Client: What is the most distinctive residue of this site on the actinomycete acyl-CoA thioesterase?

Consultant: An arginine on a helix, which both chains of our antibody Fv reach. All structures here are modelled, and every effect on binding is a prediction from evaluating those interfaces, never a measurement.

Client: Here is the target: MLHHARFATLLDRGIDAYWRSKGYAVSASADVGDGLNVVRALTLTYHHPVTEVGEIFLWLWVRHLGTTSVQYGFRFVDGDGTTVFAEGTRTNVRIDPATMRPAPWSDAARADARELLGAEGSEAPELIRR

And the starting Fv, numbered sequentially along each chain: VH: QVQLVESGGGLVKPGGSLRLSCAASGFTITNDEMSWVRQAPGKGLEWVGRIENKFDIYTTDYAAPVKGRFTFSRDDSKNTLYLQMSSLKTEDTALYYCTTEQQLYSKGSQAFVYWGQGTLVTVSS VL: DIQMTQSPSSLSASVGDRVTITCRASQSISKYLNWYQQKPGKAPKFLIYANKPADGGVPSRFRGSGSGTDFTLTISSLQPEDFATYYCQQDYSTLLTFGQGTKVEIK

The two are predicted to dock like this:
Amino acid sequence: MLHHARFATLLDRGIDAYWRSKGYAVSASADVGDGLNVVRALTLTYHHPVTEVGEIFLWLWVRHLGTTSVQYGFRFVDGDGTTVFAEGTRTNVRIDPATMRPAPWSDAARADARELLGAEGSEAPELIRR
Amino acid sequence: QVQLVESGGGLVKPGGSLRLSCAASGFTITNDEMSWVRQAPGKGLEWVGRIENKFDIYTTDYAAPVKGRFTFSRDDSKNTLYLQMSSLKTEDTALYYCTTEQQLYSKGSQAFVYWGQGTLVTVSS
Amino acid sequence: DIQMTQSPSSLSASVGDRVTITCRASQSISKYLNWYQQKPGKAPKFLIYANKPADGGVPSRFRGSGSGTDFTLTISSLQPEDFATYYCQQDYSTLLTFGQGTKVEIK
């Protein structure tokens, strides 16, 4: 059975994959596009257990985009989307690494996050584990 | 029925202070980003600034002409937005609107959907 | 700041005319442009976002188009209730800016 903490790790991979697909690095380096991001909040609801066999898909969207923050919605599903293993929300805050205080998203990063803005379940899920 | 009602406008001398309020009814502002927009007599619209909702920890942004002189706050329990103005200049003479800045899911746009009627601030000697 | 320049500043037109208003941004704003209609003595009314109508109440004669730096609002057949001032506004940046407005007057 999949350990419940693995969903948080799979979510990290899904979020990182999105931002890499837009050309961002995911390091804390000051040379990285929109810089450092921290997790402020995470909620997870477990509905169905996952065995070690079977594919897991991630539905990822943006529920709300603030000046310094983004709230993701997510759902982990099977291949046809009928079984929901887990779902929830995650809030990230952009941090200025020089001051360690919240800082505004760049206009470009804000636009890339807006591509995910929508009602839950509106985008096709992405394979996150085989 | 959604309403935004501004109050607190009036005549004030240059260098003076004034506090505006915006009372919301027909909805709760708790999850909304809120903005002030002003319009000088016979002129166009000018964004004054924004106060974020709780997810962004009520972060404020101000347009350059008012930064350092204007302060936004909100009291979600009273469904009310506040604008504290200080060091007022004649250039601040305008009708001040409060408005909701709403995220529109289908294209990720953010727009001023609900508007109040405005409250007039006149800065004159 | 992203400067928004509207053209023309004013125009006179007759009922039934096709009216075109342009809005130019000082840098690319992708599709993140909104349009507002304001009648005298009234608050602005949200009209168009990202070239889409604000809601089902917006008459089909209003159409937004453009992306990047150049945008237009077109009224295909002007009606008596359309005599107003129109403003464009970019929401690409968190520092929001409006165009100076275009007043549409009856000829």
């Amino acid at each position: 059975m999949l350990h419940h903490a693995r969903f948080a790790t799979l979510l990290d991979r899904g979020i990182d994959a999105y931002w890499r697909s837009k050309g961002y690095a995911v390091s804390a380096s000051a040379d990285v596009g929109d810089g450092l991001n921290v997790v402020r909040a995470l909620t997870l609801t477990y509905h169905h257990p996952v065995t070690e066999v079977g594919e897991i898909f991630l539905w990822l969207w943006v529920r709300h985009l603030g000046t310094t923050s983004v709230q993701y919605g997510f759902r982990f599903v099977d291949g046809d989307g009928t079984t929901v293993f887990a779902e929830g929300t995650r809030t990230n805050v952009r941090i200025d690494p020089a001051t360690m205080r919240p800082a505004p998203w760049s206009d470009a990063a804000r636009a890339d996050a807006r591509e995910l803005l929508g009602a839950e379940g509106s985008e096709a899920p992405e394979l996150i584990r085989r | 029925q959604v309403q935004l009602v501004e109050s607190g406008g009036g005549l004030v001398k240059p260098g003076g202070s004034l506090r505006l309020s915006c009372a919301a009814s027909g909805f709760t502002i708790t999850n909304d980003e809120m903005s002030w927009v002003r319009q000088a007599p016979g002129k166009g619209l000018e964004w004054v600034g924004r106060i974020e909702n709780k997810f962004d920890i009520y972060t404020t942004d101000y347009a350059a002409p008012v930064k350092g002189r204007f302060t936004f706050s909100r009291d979600d329990s009273k469904n009310t937005l506040y604008l504290q103005m200080s060091s007022l200049k004649t250039e601040d003479t305008a009708l001040y609107y409060c408005t909701t800045e709403q995220q529109l899911y289908s294209k990720g746009s953010q727009a001023f959907v609900y508007w109040g009627q405005g409250t007039l601030v006149t800065v004159s000697s | 700041d992203i400067q928004m320049t509207q053209s023309p500043s004013s125009l006179s037109a007759s009922v039934g005319d096709r009216v075109t208003i342009t809005c130019r941004a000082s840098q690319s704003i992708s599709k993140y442009l909104n349009w507002y209609q304001q009648k005298p003595g009234k608050a602005p009314k949200f009209l168009i976002y990202a070239n889409k109508p604000a809601d089902g109440g917006v008459p089909s004669r209003f159409r937004g188009s453009g992306s990047g730096t150049d945008f237009t609002l077109t009224i295909s057949s002007l009606q008596p209730e359309d005599f107003a001032t129109y403003y464009c506004q970019q929401d690409y940046s968190t520092l929001l800016t409006f165009g100076q407005g275009t007043k549409v007057e009856i000829k």

Consultant: That arginine is target R114. With target R110, it faces CDR-H3 and the light chain, while CDR-H1 and CDR-H2 cover target H64 through S69. This design is our first template, the running best on which each round builds.

Client: What happens with heavy-chain F55S and light-chain D91G?

Consultant: The design ranks far worse, so the template stays. F55 in CDR-H2 only grazed the target, while D91 in CDR-L3 formed a salt bridge with target R114. Losing that charge may matter, but without a reliable pose the new contacts are unknown.

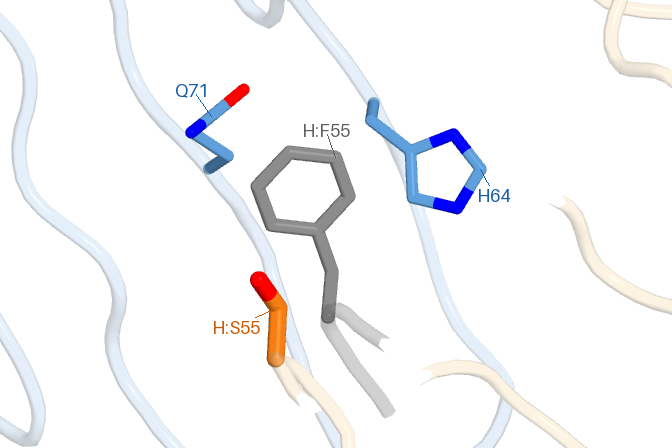
Heavy-chain F55S near target H64 and Q71, with the old side chain gray, the new one orange and target residues blue. Throughout, dashed lines are the polar contacts of just the one model drawn; the text goes by what most predictions agree on, which may be fewer bonds.

Client: And heavy-chain I57W with light-chain Y32D?

Consultant: Predicted affinity decreases sharply, again without a trustworthy pose. I57 in CDR-H2 rested against target R40, and Y32 in CDR-L1 against target R114. Added bulk or the lost ring could be responsible.

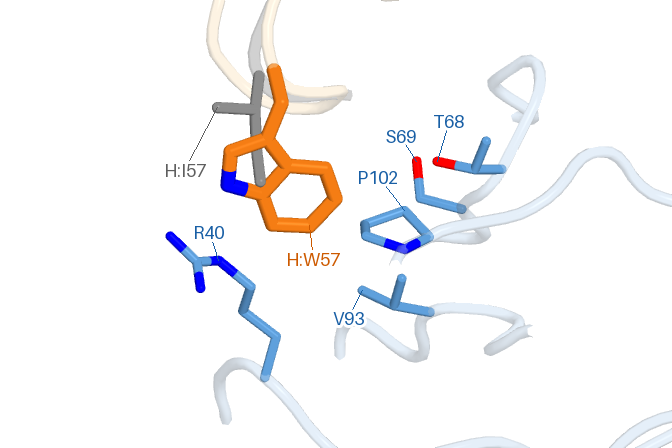
Heavy-chain I57W with target R40, T68, S69 and V93.

Client: What about heavy-chain E33D and Q110E?

Consultant: They score level with the template, which we keep. In CDR-H1, the shorter D33 still hydrogen-bonds to target H64. In CDR-H3, E110 turns a hydrogen bond with target R110 into a salt bridge, but heavy-chain D56 loses some loop contacts, perhaps offsetting it.

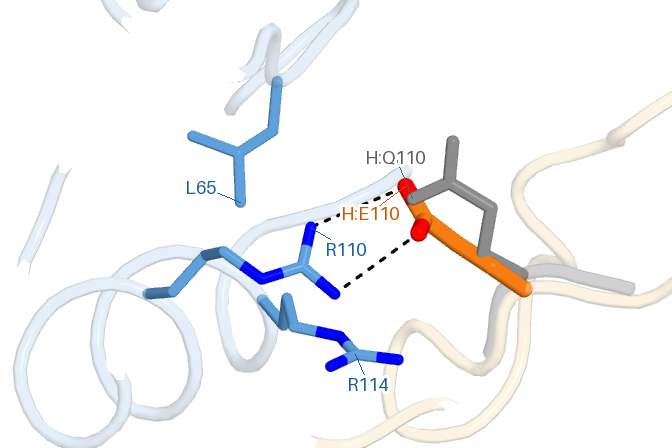
Heavy-chain Q110E with target L65, R110 and R114.

Client: Suppose we make heavy-chain K107G and light-chain S30R.

Consultant: That ranks better and becomes the template. Position 107 in CDR-H3 has no lasting contact either way. In CDR-L1, S30 had none, whereas R30 lies against target A111 and forms a salt bridge with D112. Reaching that acid plausibly helps, though the glycine may contribute.

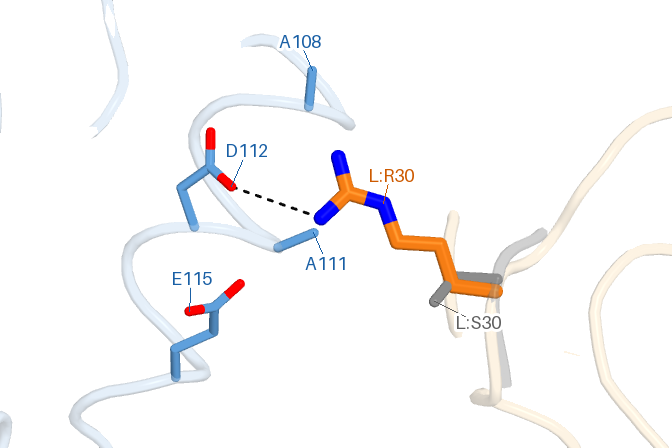
Light-chain S30R with target A108, A111, D112 and E115.

Client: How do heavy-chain E52L and F55Y fare?

Consultant: They underperform in silico and are dropped. E52 in CDR-H2 hydrogen-bonded to the side chain and backbone of target T67, which a leucine side chain cannot do. Y55 keeps the backbone hydrogen bond F55 made to target R40, so I suspect the leucine.

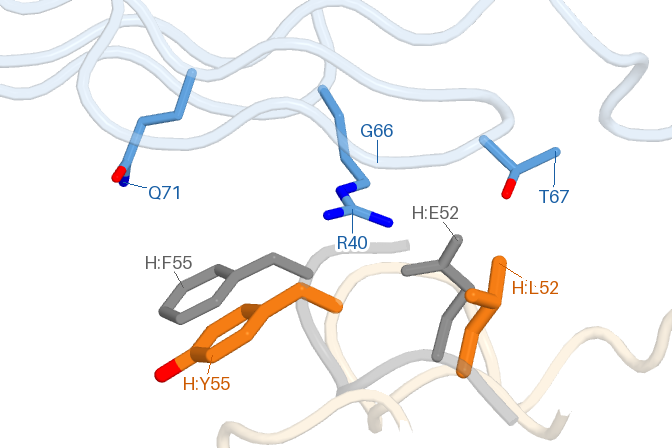
Heavy-chain F55Y and E52L with target R40, G66, T67 and Q71.

Client: And heavy-chain F55L with Q103Y?

Consultant: Predicted affinity is essentially unchanged, and so is the template. L55 adds contact with target H64. In CDR-H3, Y103 preserves the glutamine's hydrogen bond to the target L65 backbone and also touches L117, but heavy-chain D61 loses its bond to target T67.

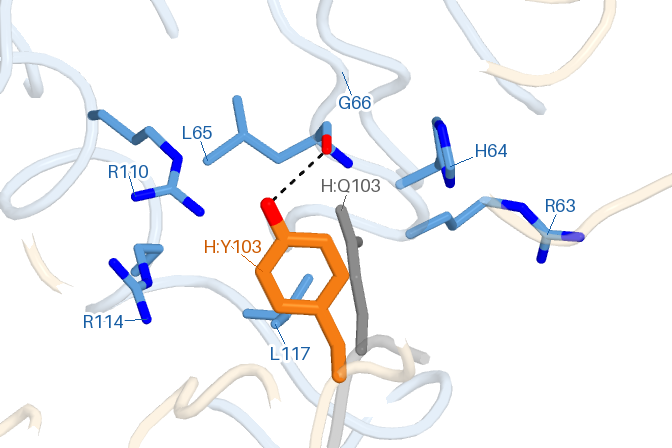
Heavy-chain Q103Y with target H64, L65 and L117.

Client: What if heavy-chain E33D and F55L are combined?

Consultant: The pair outperforms the template in silico and replaces it. D33 gives up the hydrogen bond to target H64, while L55 settles against target H64 and Q71. Leucine may fit there better than a flat ring, but each replacement appeared earlier in a neutral pair, so neither earns sole credit.

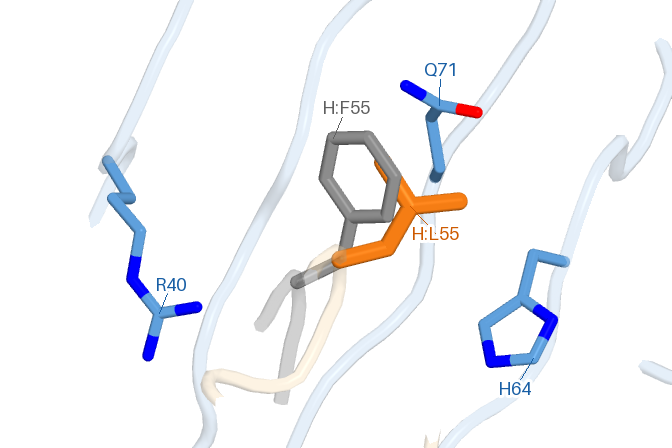
Heavy-chain F55L with target R40, H64 and Q71.

Client: How about heavy-chain Y105I and light-chain Y32E?

Consultant: It scores below the template and is set aside. Y105 in CDR-H3 covered target L117 through A119, whereas isoleucine only brushes L117. E32 gains a salt bridge with target R114 but loses the tyrosine's contact with A111. The charge pair apparently does not repay the lost surface.

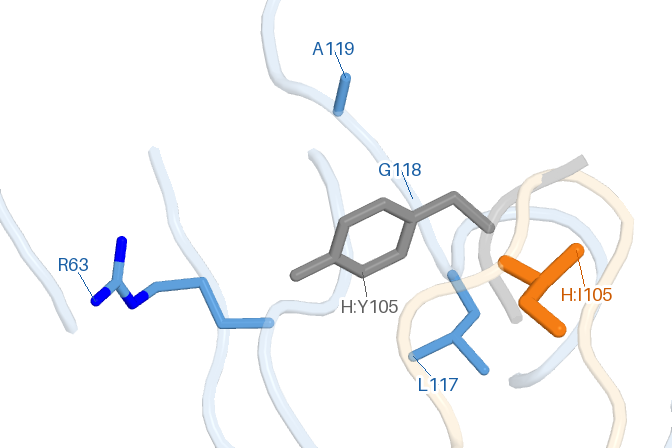
Heavy-chain Y105I with target L117, G118 and A119.

Client: And heavy-chain N53V with Y105K?

Consultant: Predicted affinity increases, giving a new template. In CDR-H2, valine sits against target H64, which asparagine by now scarcely reached. K105 retains only the contact with target G118, so the nonpolar contact at H64 is the more visible explanation, though it is not isolated.

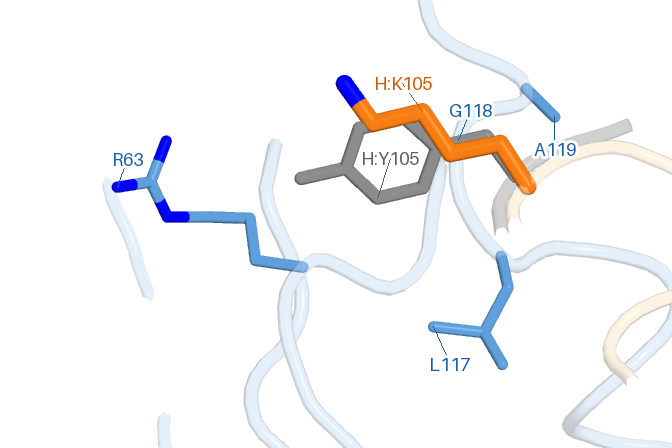
Heavy-chain Y105K with target L117, G118 and A119.

Client: What do heavy-chain L104V and V113Q do?

Consultant: The design ranks about the same, and neither is kept. Both CDR-H3 positions lack persistent target contact before and after, which probably explains it.

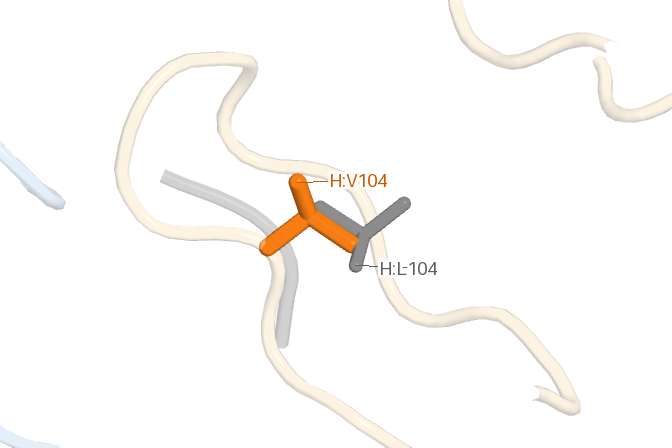
Heavy-chain L104V, with no target residue near enough to draw.

Client: Take heavy-chain Q103V and K105F.

Consultant: That ranks worse, leaving the template in place. Q103 touched target H64, L65 and L117 and hydrogen-bonded to the L65 backbone. Valine, short and nonpolar, just skims L117, and F105 loses target G118. Since tyrosine was tolerated at 103, reach and hydrogen bonding seem to count there.

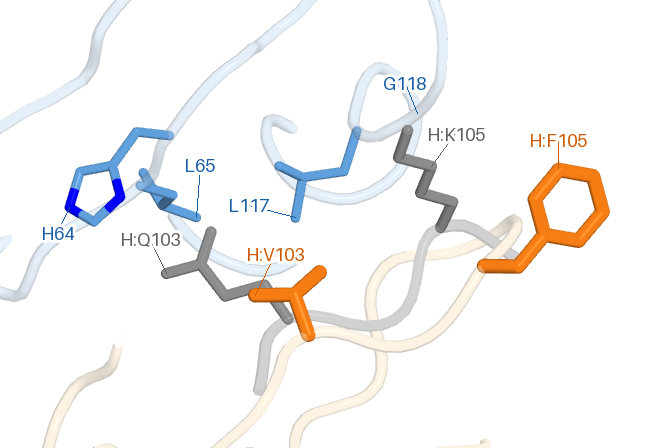
Heavy-chain Q103V and K105F with target H64, L65, L117 and G118.

Client: What about heavy-chain T59A and light-chain D91R?

Consultant: They score far below the template and are discarded. T59 in CDR-H2 had little contact to lose. R91 keeps the backbone hydrogen bond to target R114 but brings a positive charge beside it, and heavy-chain Q103 loses target H64 and L65. Repulsion or bulk may be shifting the interface.

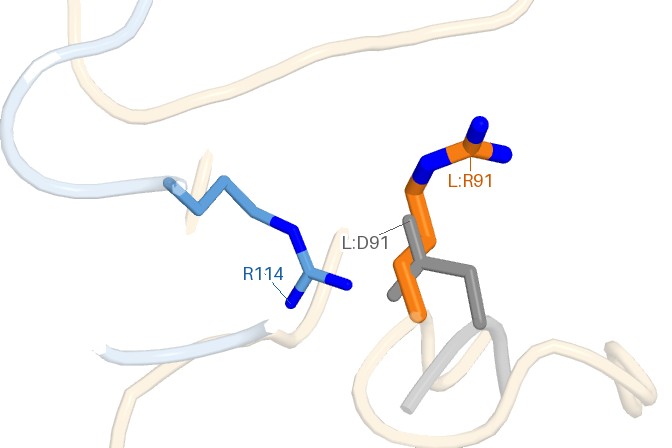
Light-chain D91R with target R114.

Client: And heavy-chain D56G with light-chain Y32E?

Consultant: Predicted affinity decreases steeply, so the template holds. In CDR-H2, glycine trades the aspartate's hydrogen bonds with target H64 and S69 for a backbone bond to R40. E32 again pairs with target R114 and loses A111. The drop exceeds that of the earlier Y32E round, hinting that D56 matters.

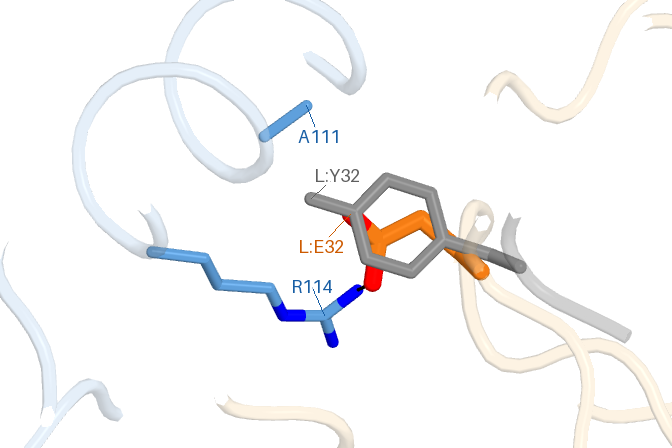
Light-chain Y32E with target A111 and R114.

Client: How do light-chain Y92F and S93T compare?

Consultant: They perform on a par in silico and are not adopted. In CDR-L3, F92 still lies against target D107 but loses a backbone hydrogen bond to R110, while T93 makes closer contact with D107. The tyrosine hydroxyl looks dispensable.

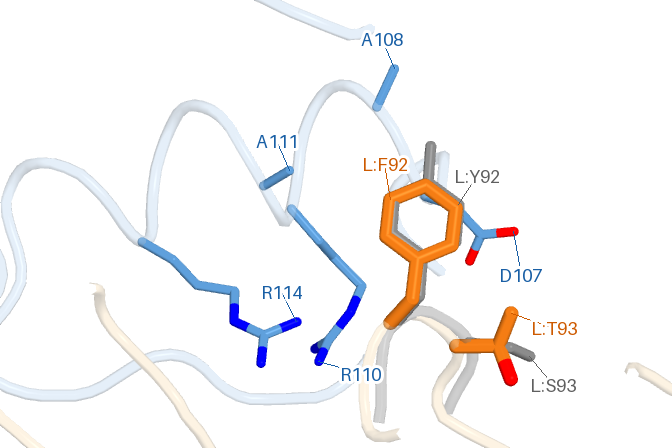
Light-chain Y92F and S93T with target D107, R110 and A111.

Client: What follows from heavy-chain R50L and light-chain Y32R?

Consultant: The design ranks far worse and is not kept. Position 50 in CDR-H2 hardly meets target T67 either way, though neighboring heavy-chain E52 and L55 lose contacts. R32 hydrogen-bonds to the target A111 backbone but puts like charge close to R114, where the tyrosine ring had rested. That is a likely penalty.

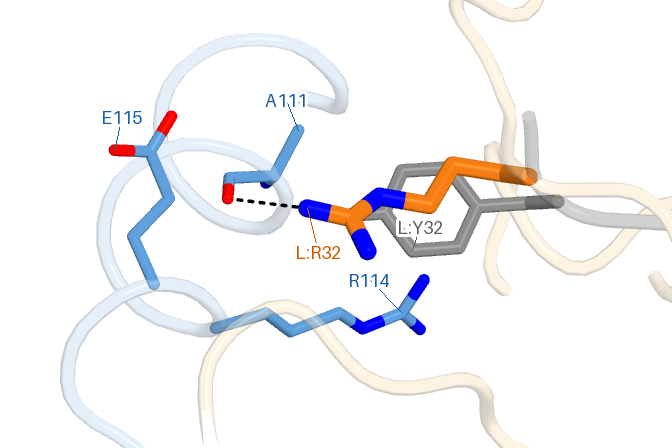
Light-chain Y32R with target A111, R114 and E115.

Client: And light-chain Y92N with T94N?

Consultant: Predicted affinity hardly moves, so the template stands. N92 largely releases target D107, while N94, also in CDR-L3, adds a hydrogen bond to target R110 and contact with T67. Light-chain R30 loses its salt bridge to target D112, so gains and losses may cancel.

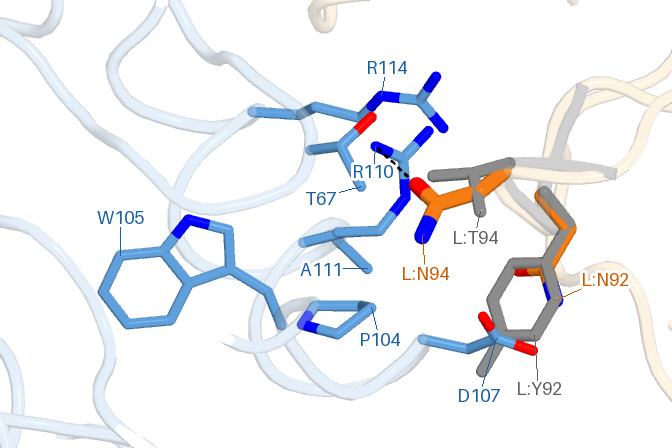
Light-chain T94N and Y92N with target T67, D107 and R110.

Client: Which design is best overall?

Consultant: The template carrying heavy-chain E33D, N53V, F55L, Y105K and K107G with light-chain S30R. It ranks far better than the start, and its predicted interface is moderately confident.

Its sequence is: VH: QVQLVESGGGLVKPGGSLRLSCAASGFTITNDDMSWVRQAPGKGLEWVGRIEVKLDIYTTDYAAPVKGRFTFSRDDSKNTLYLQMSSLKTEDTALYYCTTEQQLKSGGSQAFVYWGQGTLVTVSS VL: DIQMTQSPSSLSASVGDRVTITCRASQSIRKYLNWYQQKPGKAPKFLIYANKPADGGVPSRFRGSGSGTDFTLTISSLQPEDFATYYCQQDYSTLLTFGQGTKVEIK

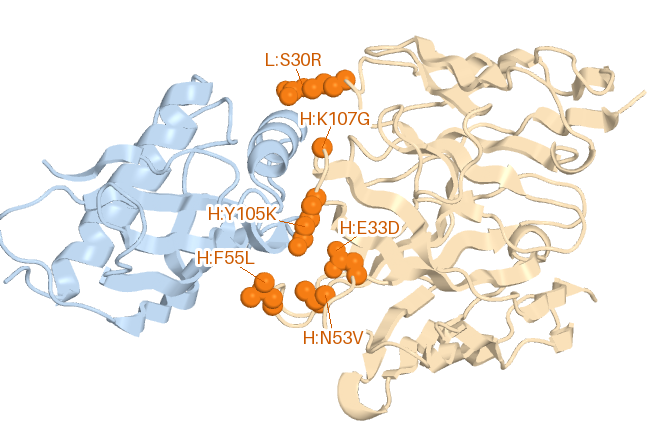
The whole final complex, with the target pale blue, the binder pale orange and side chains that differ from the start as orange spheres.

Client: So what does this target want from a binder?

Consultant: Replacements came in pairs, so single positions are inferences. Around target H64 through S69, the predictions favor hydrogen-bonding acids at heavy-chain 52 and 56, aliphatic side chains at 53 and 55, and a residue at 103 that can reach and hydrogen-bond to the target L65 backbone.

On the helix, they favor arginine at light-chain 30 facing target D112, tyrosine at 32 over target A111 and R114, and aspartate at 91. Light-chain 92 through 94 and heavy-chain 104 and 113 look tolerant. They disfavor stripping the CDR-H2 acids, placing arginine beside target R114, or swapping light-chain Y32 for a charged residue, even one that forms a salt bridge.